# Fitting a minibinder to a rubrerythrin domain

How does a small protein grip a surface that mixes oily side chains with polar and charged ones? Covering nonpolar groups releases water, but burying a polar group without a partner carries a cost. That is the problem posed by this largely helical site on a rubrerythrin diiron-binding domain-containing protein from Acidaminobacter.

Target sequence: MSLYDLAVKMEMDGEQYYLELANNAVNPGIKAVFELMAADEHKHYEIVSNIISGSVRFMEGTSLDTLKSVFAKALETKESLEMPEHAFEAYMKAADMERSSIEFYKDAYERTNSDHEKKILIELQEEENRHLMIVENLAEYVRRPEEWVESAEFNHMMEY

Starting binder, 87 residues: SKIKKKLKKLLKLIEELKDLPNYEVIEEFKKELEEIIDSSGDDIDIKEVKEFLSGFYIFVQYLFIMYKGNKKVKKLKKFIQKIMKEL

The predicted pose of the binder on its target:
Amino acid sequence: MSLYDLAVKMEMDGEQYYLELANNAVNPGIKAVFELMAADEHKHYEIVSNIISGSVRFMEGTSLDTLKSVFAKALETKESLEMPEHAFEAYMKAADMERSSIEFYKDAYERTNSDHEKKILIELQEEENRHLMIVENLAEYVRRPEEWVESAEFNHMMEY
Amino acid sequence: SKIKKKLKKLLKLIEELKDLPNYEVIEEFKKELEEIIDSSGDDIDIKEVKEFLSGFYIFVQYLFIMYKGNKKVKKLKKFIQKIMKEL
């Protein structure tokens, strides 16, 4: 299994997880956000699949071993697509998935000699970083809903 | 009513975003807001407005992150915050 085959699986798992988050979301804004993020993960799958189809530049096994250990950690985090029962944990799992994707694309950027691939990989890394920011914001929102003012005052969770 | 006037201004700010790639999703929120305004008779339902804004504001935060530096999205975000503070 090539490095980019692992990336394709990572993007497909991400797409499916966001679709499940959207399906379970009650808030229409959260649902719309997760549906758009799932569509973004699908585009990433297509982009990575096109790199695989056009690239024959696969390195010796030694160059792959470091990336496999990064992937092994990412796959352990995504070992099941099982969704945590509570929204905060479910959104933080999505954040962990995005962190793993960012690390993968960062490592892939360092390993390729193709200027074309480097440009694609930096753009993918930047979009996954925006996804990370979005899910962290949503996790913060669900942790401190406005209707829980007496408990959320703010009594111990406010850091502004 | 003052709230109804502010919601009509909100519609105009939403329409300024028609050049964004996600406008078809934005249009679904716009239609919901139009229904709230059109069904309100003399007085607007504040609970319905609060429910709409809680969902819409989350989506606008997504736009703000995805289209960093977009002045129209920033203007919309600030205007929603102002309405929510007054409710």

Every structure and binding effect here is a computational prediction, with no laboratory measurement behind it. Each mutant is made from, and compared with, the incumbent, meaning the best design so far. All mutations are in the binder.

## 1. S54I

Which binds the target more strongly, S54I or the starting design?

Prediction: The mutant appears stronger. Ser54, in binder helix 3, only grazes target Asn27 and Tyr141, whereas isoleucine rests against Tyr141 and Val149. A larger nonpolar side chain plausibly covers this patch better. Elsewhere, binder Tyr57 reaches target Trp148, and binder Tyr62 gains contact with Met37 and a hydrogen bond to Asp40, although binder Val25 and Ile65 each give up a contact. S54I becomes the incumbent.

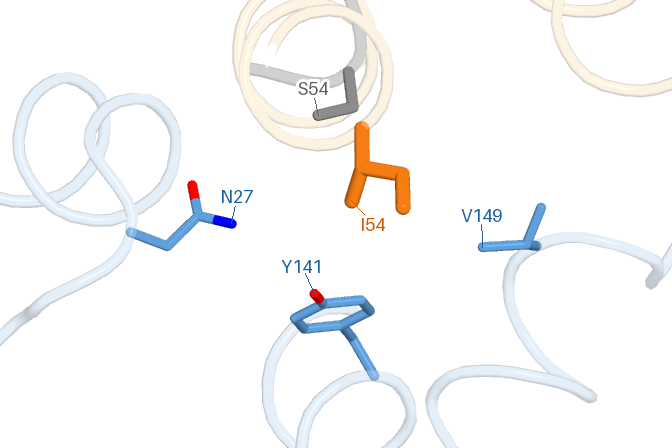
S54I beside target Asn27, Tyr141 and Val149, with the old side chain gray, the new one orange and target residues blue. In every panel, a dashed line is a polar contact in that particular model; the text follows the consensus of the predictions, so the two can differ.

## 2. I58V+F64K

How does I58V+F64K affect binding?

Prediction: Unfavourably; modelled binding suffers. In helix 3, Val58 keeps isoleucine's target partners, Gly29, Ile30, Tyr141 and Trp148, with one carbon fewer. Position 64 is peripheral with either side chain. Binder Tyr62 loses its links to target Met37 and Asp40. Looser packing may contribute, but the two mutations cannot be separated.

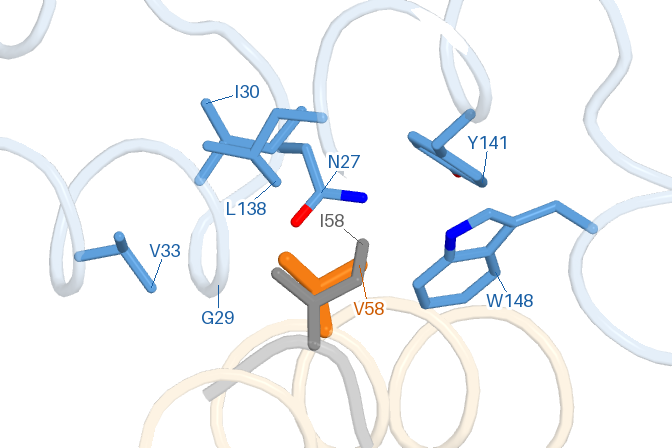
I58V near target Gly29, Ile30, Tyr141 and Trp148.

## 3. I54V+I58M

Is I54V+I58M a stronger binder than the incumbent, or a weaker one?

Prediction: Neither; it is expected to bind about equally. Val54 keeps target Tyr141 but loses Val149, while the flexible Met58 trades Gly29 for Leu138. Both positions stay nonpolar, and their gains and losses may cancel. The incumbent stays.

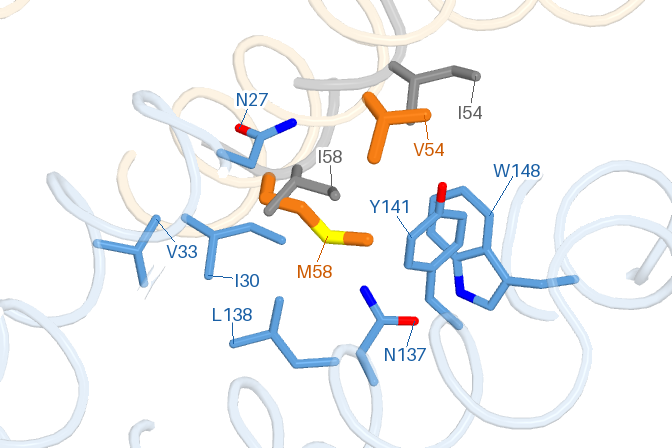
I54V+I58M near target Ile30, Leu138, Tyr141 and Trp148.

## 4. Y57W+I58K

What happens to binding when the binder carries Y57W+I58K?

Prediction: It probably deteriorates sharply. The mutant has no reliable docked structure, so its contacts are unknown. Tryptophan adds bulk where Tyr57 meets target Trp148, and lysine brings a charge to the nonpolar pocket that holds Ile58. Burying that charge is a plausible cost, though either mutation could be responsible.

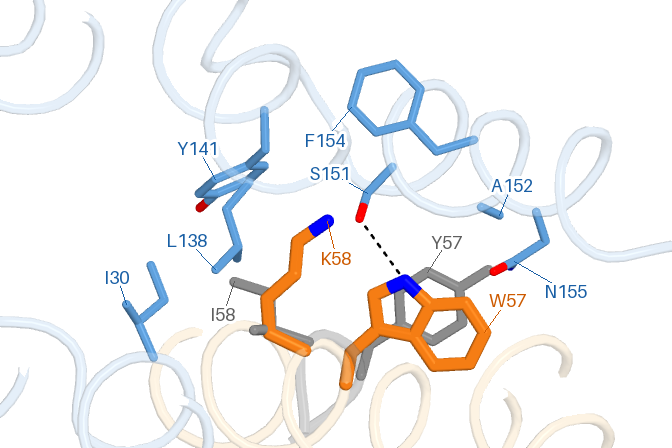
Y57W+I58K with target Ile30, Leu138, Tyr141 and Phe154.

## 5. Q61A

Which ranks higher for binding, Q61A or the incumbent?

Prediction: The incumbent binds more strongly in the model. Gln61, in helix 3, hydrogen-bonds to target Asn137 and lies against Trp148. Alanine does neither and merely brushes Met158. This suggests that glutamine's reach and amide group suit this polar spot.

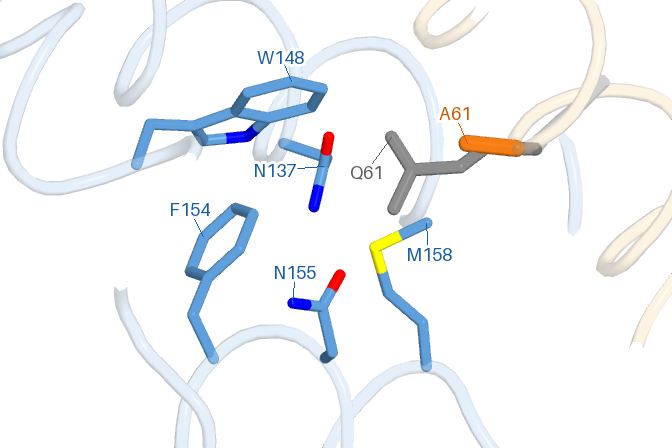
Q61A near target Asn137, Trp148 and Met158.

## 6. F29I+I54L

What is the effect of F29I+I54L on binding?

Prediction: Strongly unfavourable, with no dependable binding arrangement found. In the incumbent, Phe29 of helix 2 lies over target Gly29 and Ala32, whose small size leaves room for a flat ring, and Ile54 meets Tyr141 and Val149. Both replacements are nonpolar, so shape may be the problem, at either position or both.

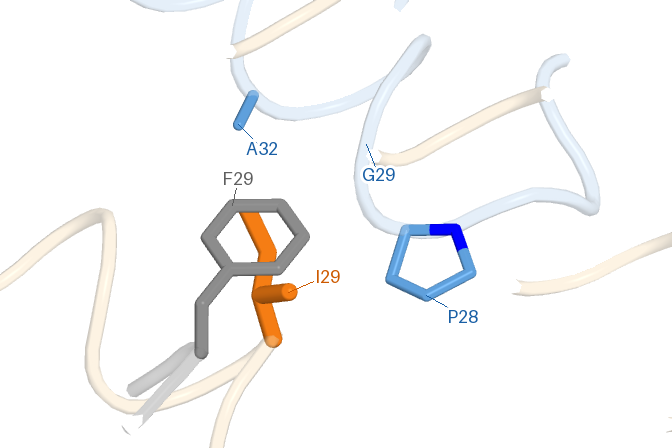
F29I beside target Pro28, Gly29 and Ala32.

## 7. I54H+Y62T

Does I54H+Y62T make a stronger binder or a weaker one?

Prediction: A much weaker one, as computed. His54 keeps target Val149 but loses Tyr141. Tyr62, in helix 3, spans target Val33, Leu36, Met37 and Ile134 and hydrogen-bonds to Asp40; the short threonine retains only Val33 and Ile134. Binder Met66 shifts onto Leu36 and Met37, apparently without compensating. Both mutated positions lose contacts, so neither can be singled out.

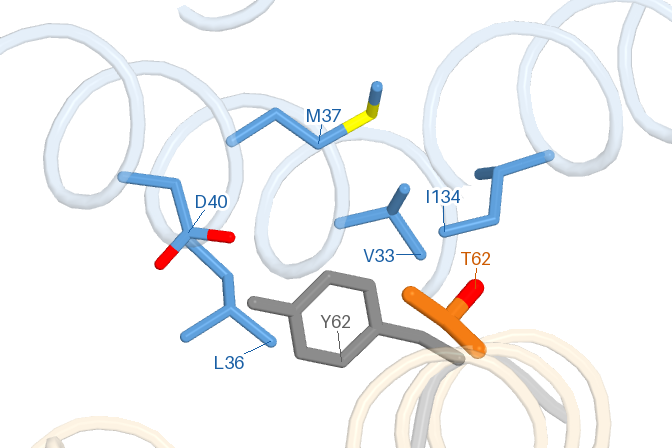
Y62T among target Val33, Leu36, Met37, Asp40 and Ile134.

## 8. N22Y

What becomes of binding with N22Y?

Prediction: It probably stays level. Asn22, in a binder loop, touches target Leu36, while tyrosine finds no lasting partner. Binder Phe29 picks up target Pro28, and Ile58 picks up Leu138. The loop contact seems dispensable, and the mutation is not kept.

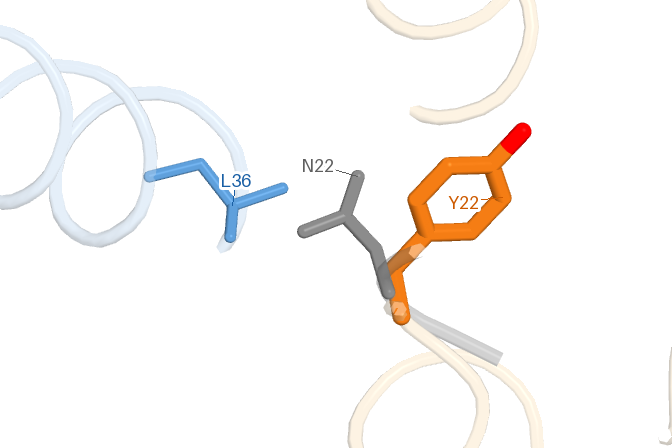
N22Y near target Leu36.

## 9. Y57H

Between Y57H and the incumbent, which binds more strongly?

Prediction: The incumbent is expected to. Histidine still meets target Trp148, as Tyr57 does from helix 3, but the hydrogen bond from binder Gln61 to Asn137 disappears. The larger tyrosine ring may cover the tryptophan better or help hold Gln61 in place.

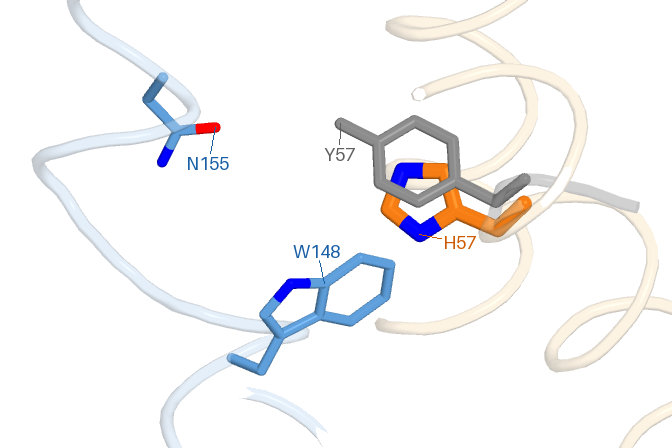
Y57H beside target Trp148 and Asn155.

## 10. Y57Q+I65F

How is binding affected by Y57Q+I65F?

Prediction: Unfavourably; computed binding declines. Gln57 still touches target Trp148, yet binder Gln61 again loses its bond to Asn137, echoing Y57H. Farther along helix 3, Phe65 keeps target Ile134 but exchanges isoleucine's Arg130 and Met158 for Met133 and Asn137. Its own effect remains unresolved.

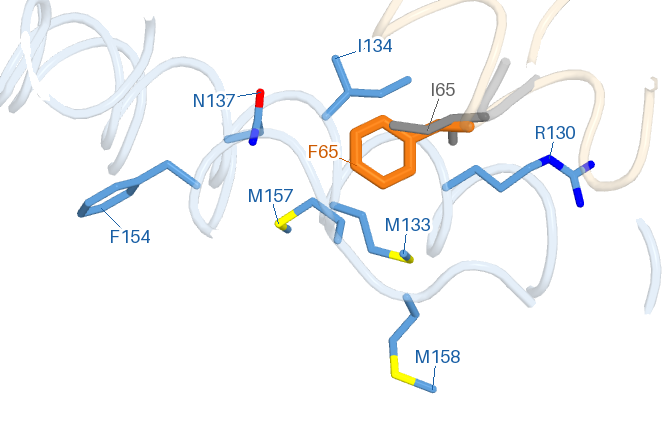
I65F near target Arg130, Met133, Ile134, Asn137 and Met158.

## 11. F29Y+I65M

Is F29Y+I65M better described as stronger or weaker than the incumbent?

Prediction: Far weaker in the model. Tyr29 only skims the target Gly29 and Ala32 surface that phenylalanine covers, perhaps because its hydroxyl fits poorly. Met65 keeps target Arg130 and Ile134 and swaps Met158 for Met133 and Met157, while neighbouring Met66 loses His131 and Ile134. Either mutation could account for the drop.

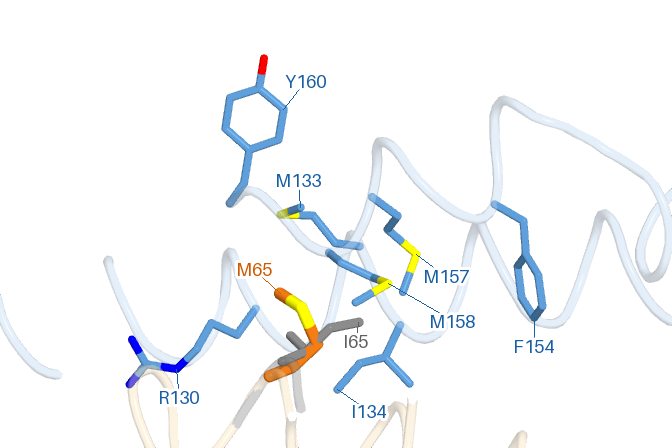
I65M near target Arg130, Met133, Ile134 and Met157.

## 12. K74R+K78E

What happens to binding under K74R+K78E?

Prediction: It probably stays about the same. Both lysines sit in helix 4, without stable target contacts. Arg74 makes none either, and Glu78 only grazes target His156, so even a charge reversal seems to matter little here. The pair is not kept.

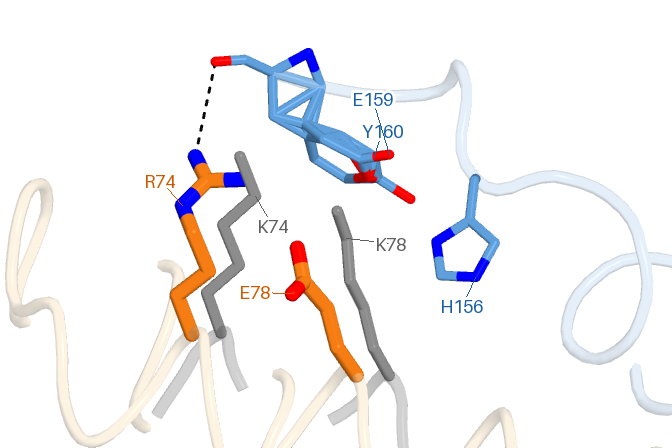
K74R+K78E with target His156, Glu159 and Tyr160.

## 13. F59S

Which is the stronger binder, F59S or the incumbent?

Prediction: The incumbent, by a wide computed margin. Phe59, in helix 3, presses against target Ala32 and Leu36. Serine makes only glancing contacts, and binder Phe29 also loses Ala32. Removing the ring probably leaves a gap in the nonpolar packing.

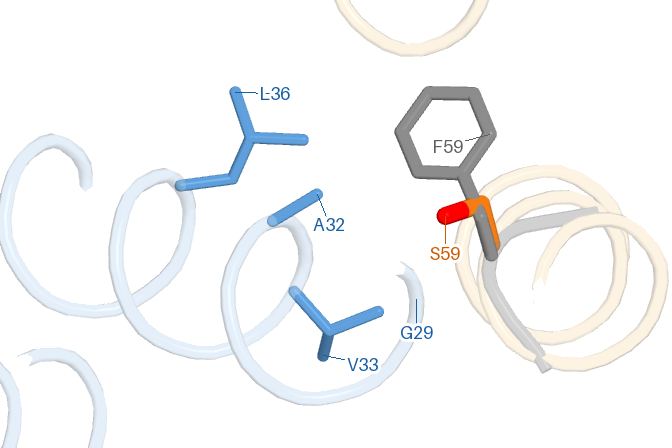
F59S facing target Gly29, Ala32, Val33 and Leu36.

## 14. F59H

What effect does F59H have on binding?

Prediction: A very unfavourable one; modelled binding falls steeply. Histidine only skims target Ala32, Leu36 and their neighbours, and binder Tyr62 loses its hold on Met37 and Asp40. Together with F59S, this suggests that a smaller, polar ring is no substitute for phenylalanine's broad nonpolar face.

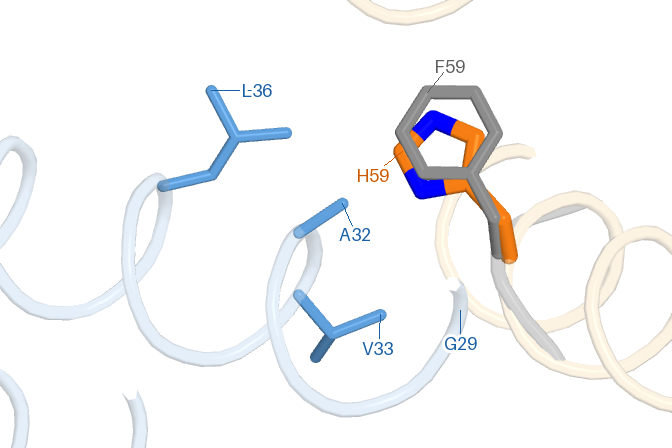
F59H facing target Gly29, Ala32, Val33 and Leu36.

## 15. I58F+K78E

Is I58F+K78E a stronger binder than the incumbent, or a weaker one?

Prediction: A stronger one, as modelled. Phe58 keeps target Tyr141 and Trp148 and trades Gly29 and Ile30 for Asn137 and Leu138. Binder Ile54 shifts from Val149 to Trp148, and the backbone of binder Glu51 hydrogen-bonds to target Asn27. Position 78 has no lasting contact before or after. A ring among the target's aromatics is a plausible explanation, though neither mutation is tested alone. Both join the incumbent.

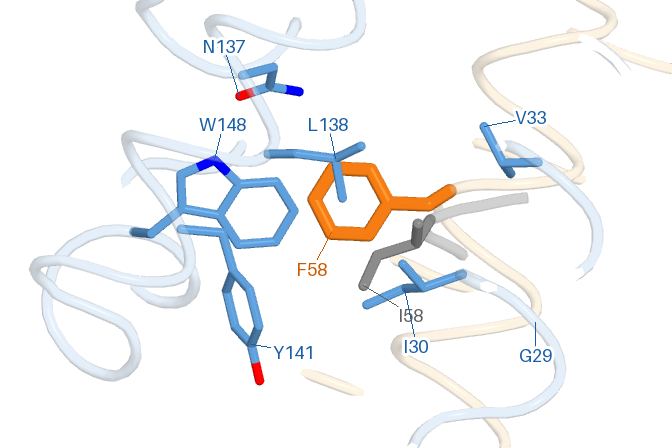
I58F among target Ile30, Asn137, Leu138, Tyr141 and Trp148.

## 16. G41F

What happens to binding when the binder carries G41F?

Prediction: It probably stays level. Neither glycine nor phenylalanine makes a sustained target contact from this loop. Binder Gln61 adds packing against target Asn137, without evident benefit. The incumbent stays.

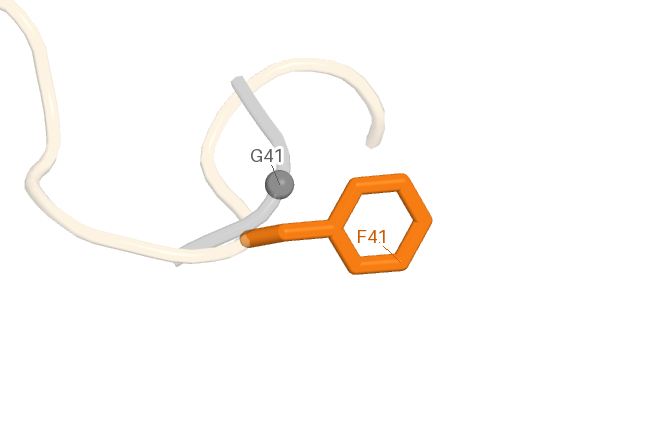
G41F, with no target residue close enough to be drawn.

## The resulting design

The best design carries S54I+I58F+K78E. It is predicted to bind far better than the start, with a confidently modelled interface.

Final sequence: SKIKKKLKKLLKLIEELKDLPNYEVIEEFKKELEEIIDSSGDDIDIKEVKEFLIGFYFFVQYLFIMYKGNKKVKKLKEFIQKIMKEL

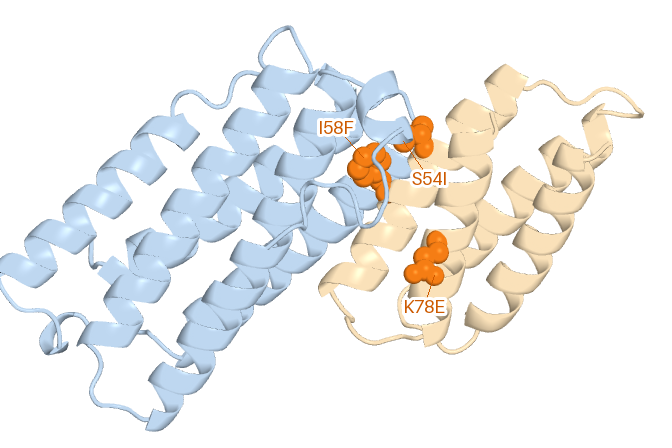
The final complex, with the target pale blue, the binder pale orange and side chains that differ from the start shown as orange spheres.

## What does this target want from a binder?

The predictions favor an interface carried by helix 3 and built mainly from well-fitted nonpolar side chains. Ile54, Tyr57 and Phe58 gather around target Tyr141 and Trp148, with Phe58 also reaching Leu138. Phe59 covers target Leu36, and Phe29, from helix 2, lies over Gly29 and Ala32. Ile65 and Met66 extend the packing to target Arg130 and Ile134.

They also favor polar groups that have partners: Gln61 with target Asn137, and Tyr62, which combines broad packing with a hydrogen bond to Asp40.

The clearest changes to avoid are small or polar residues at 59, alanine at 61 and histidine at 57. Paired mutations counsel more tentatively against charge at 58, polarity at 54, shortening Tyr62 and replacing Phe29. The changes tried at 22, 41, 74 and 78 show no clear predicted benefit of their own. Binder Lys68 remains near the like-charged target Arg130, a possible repulsion that no mutant tests.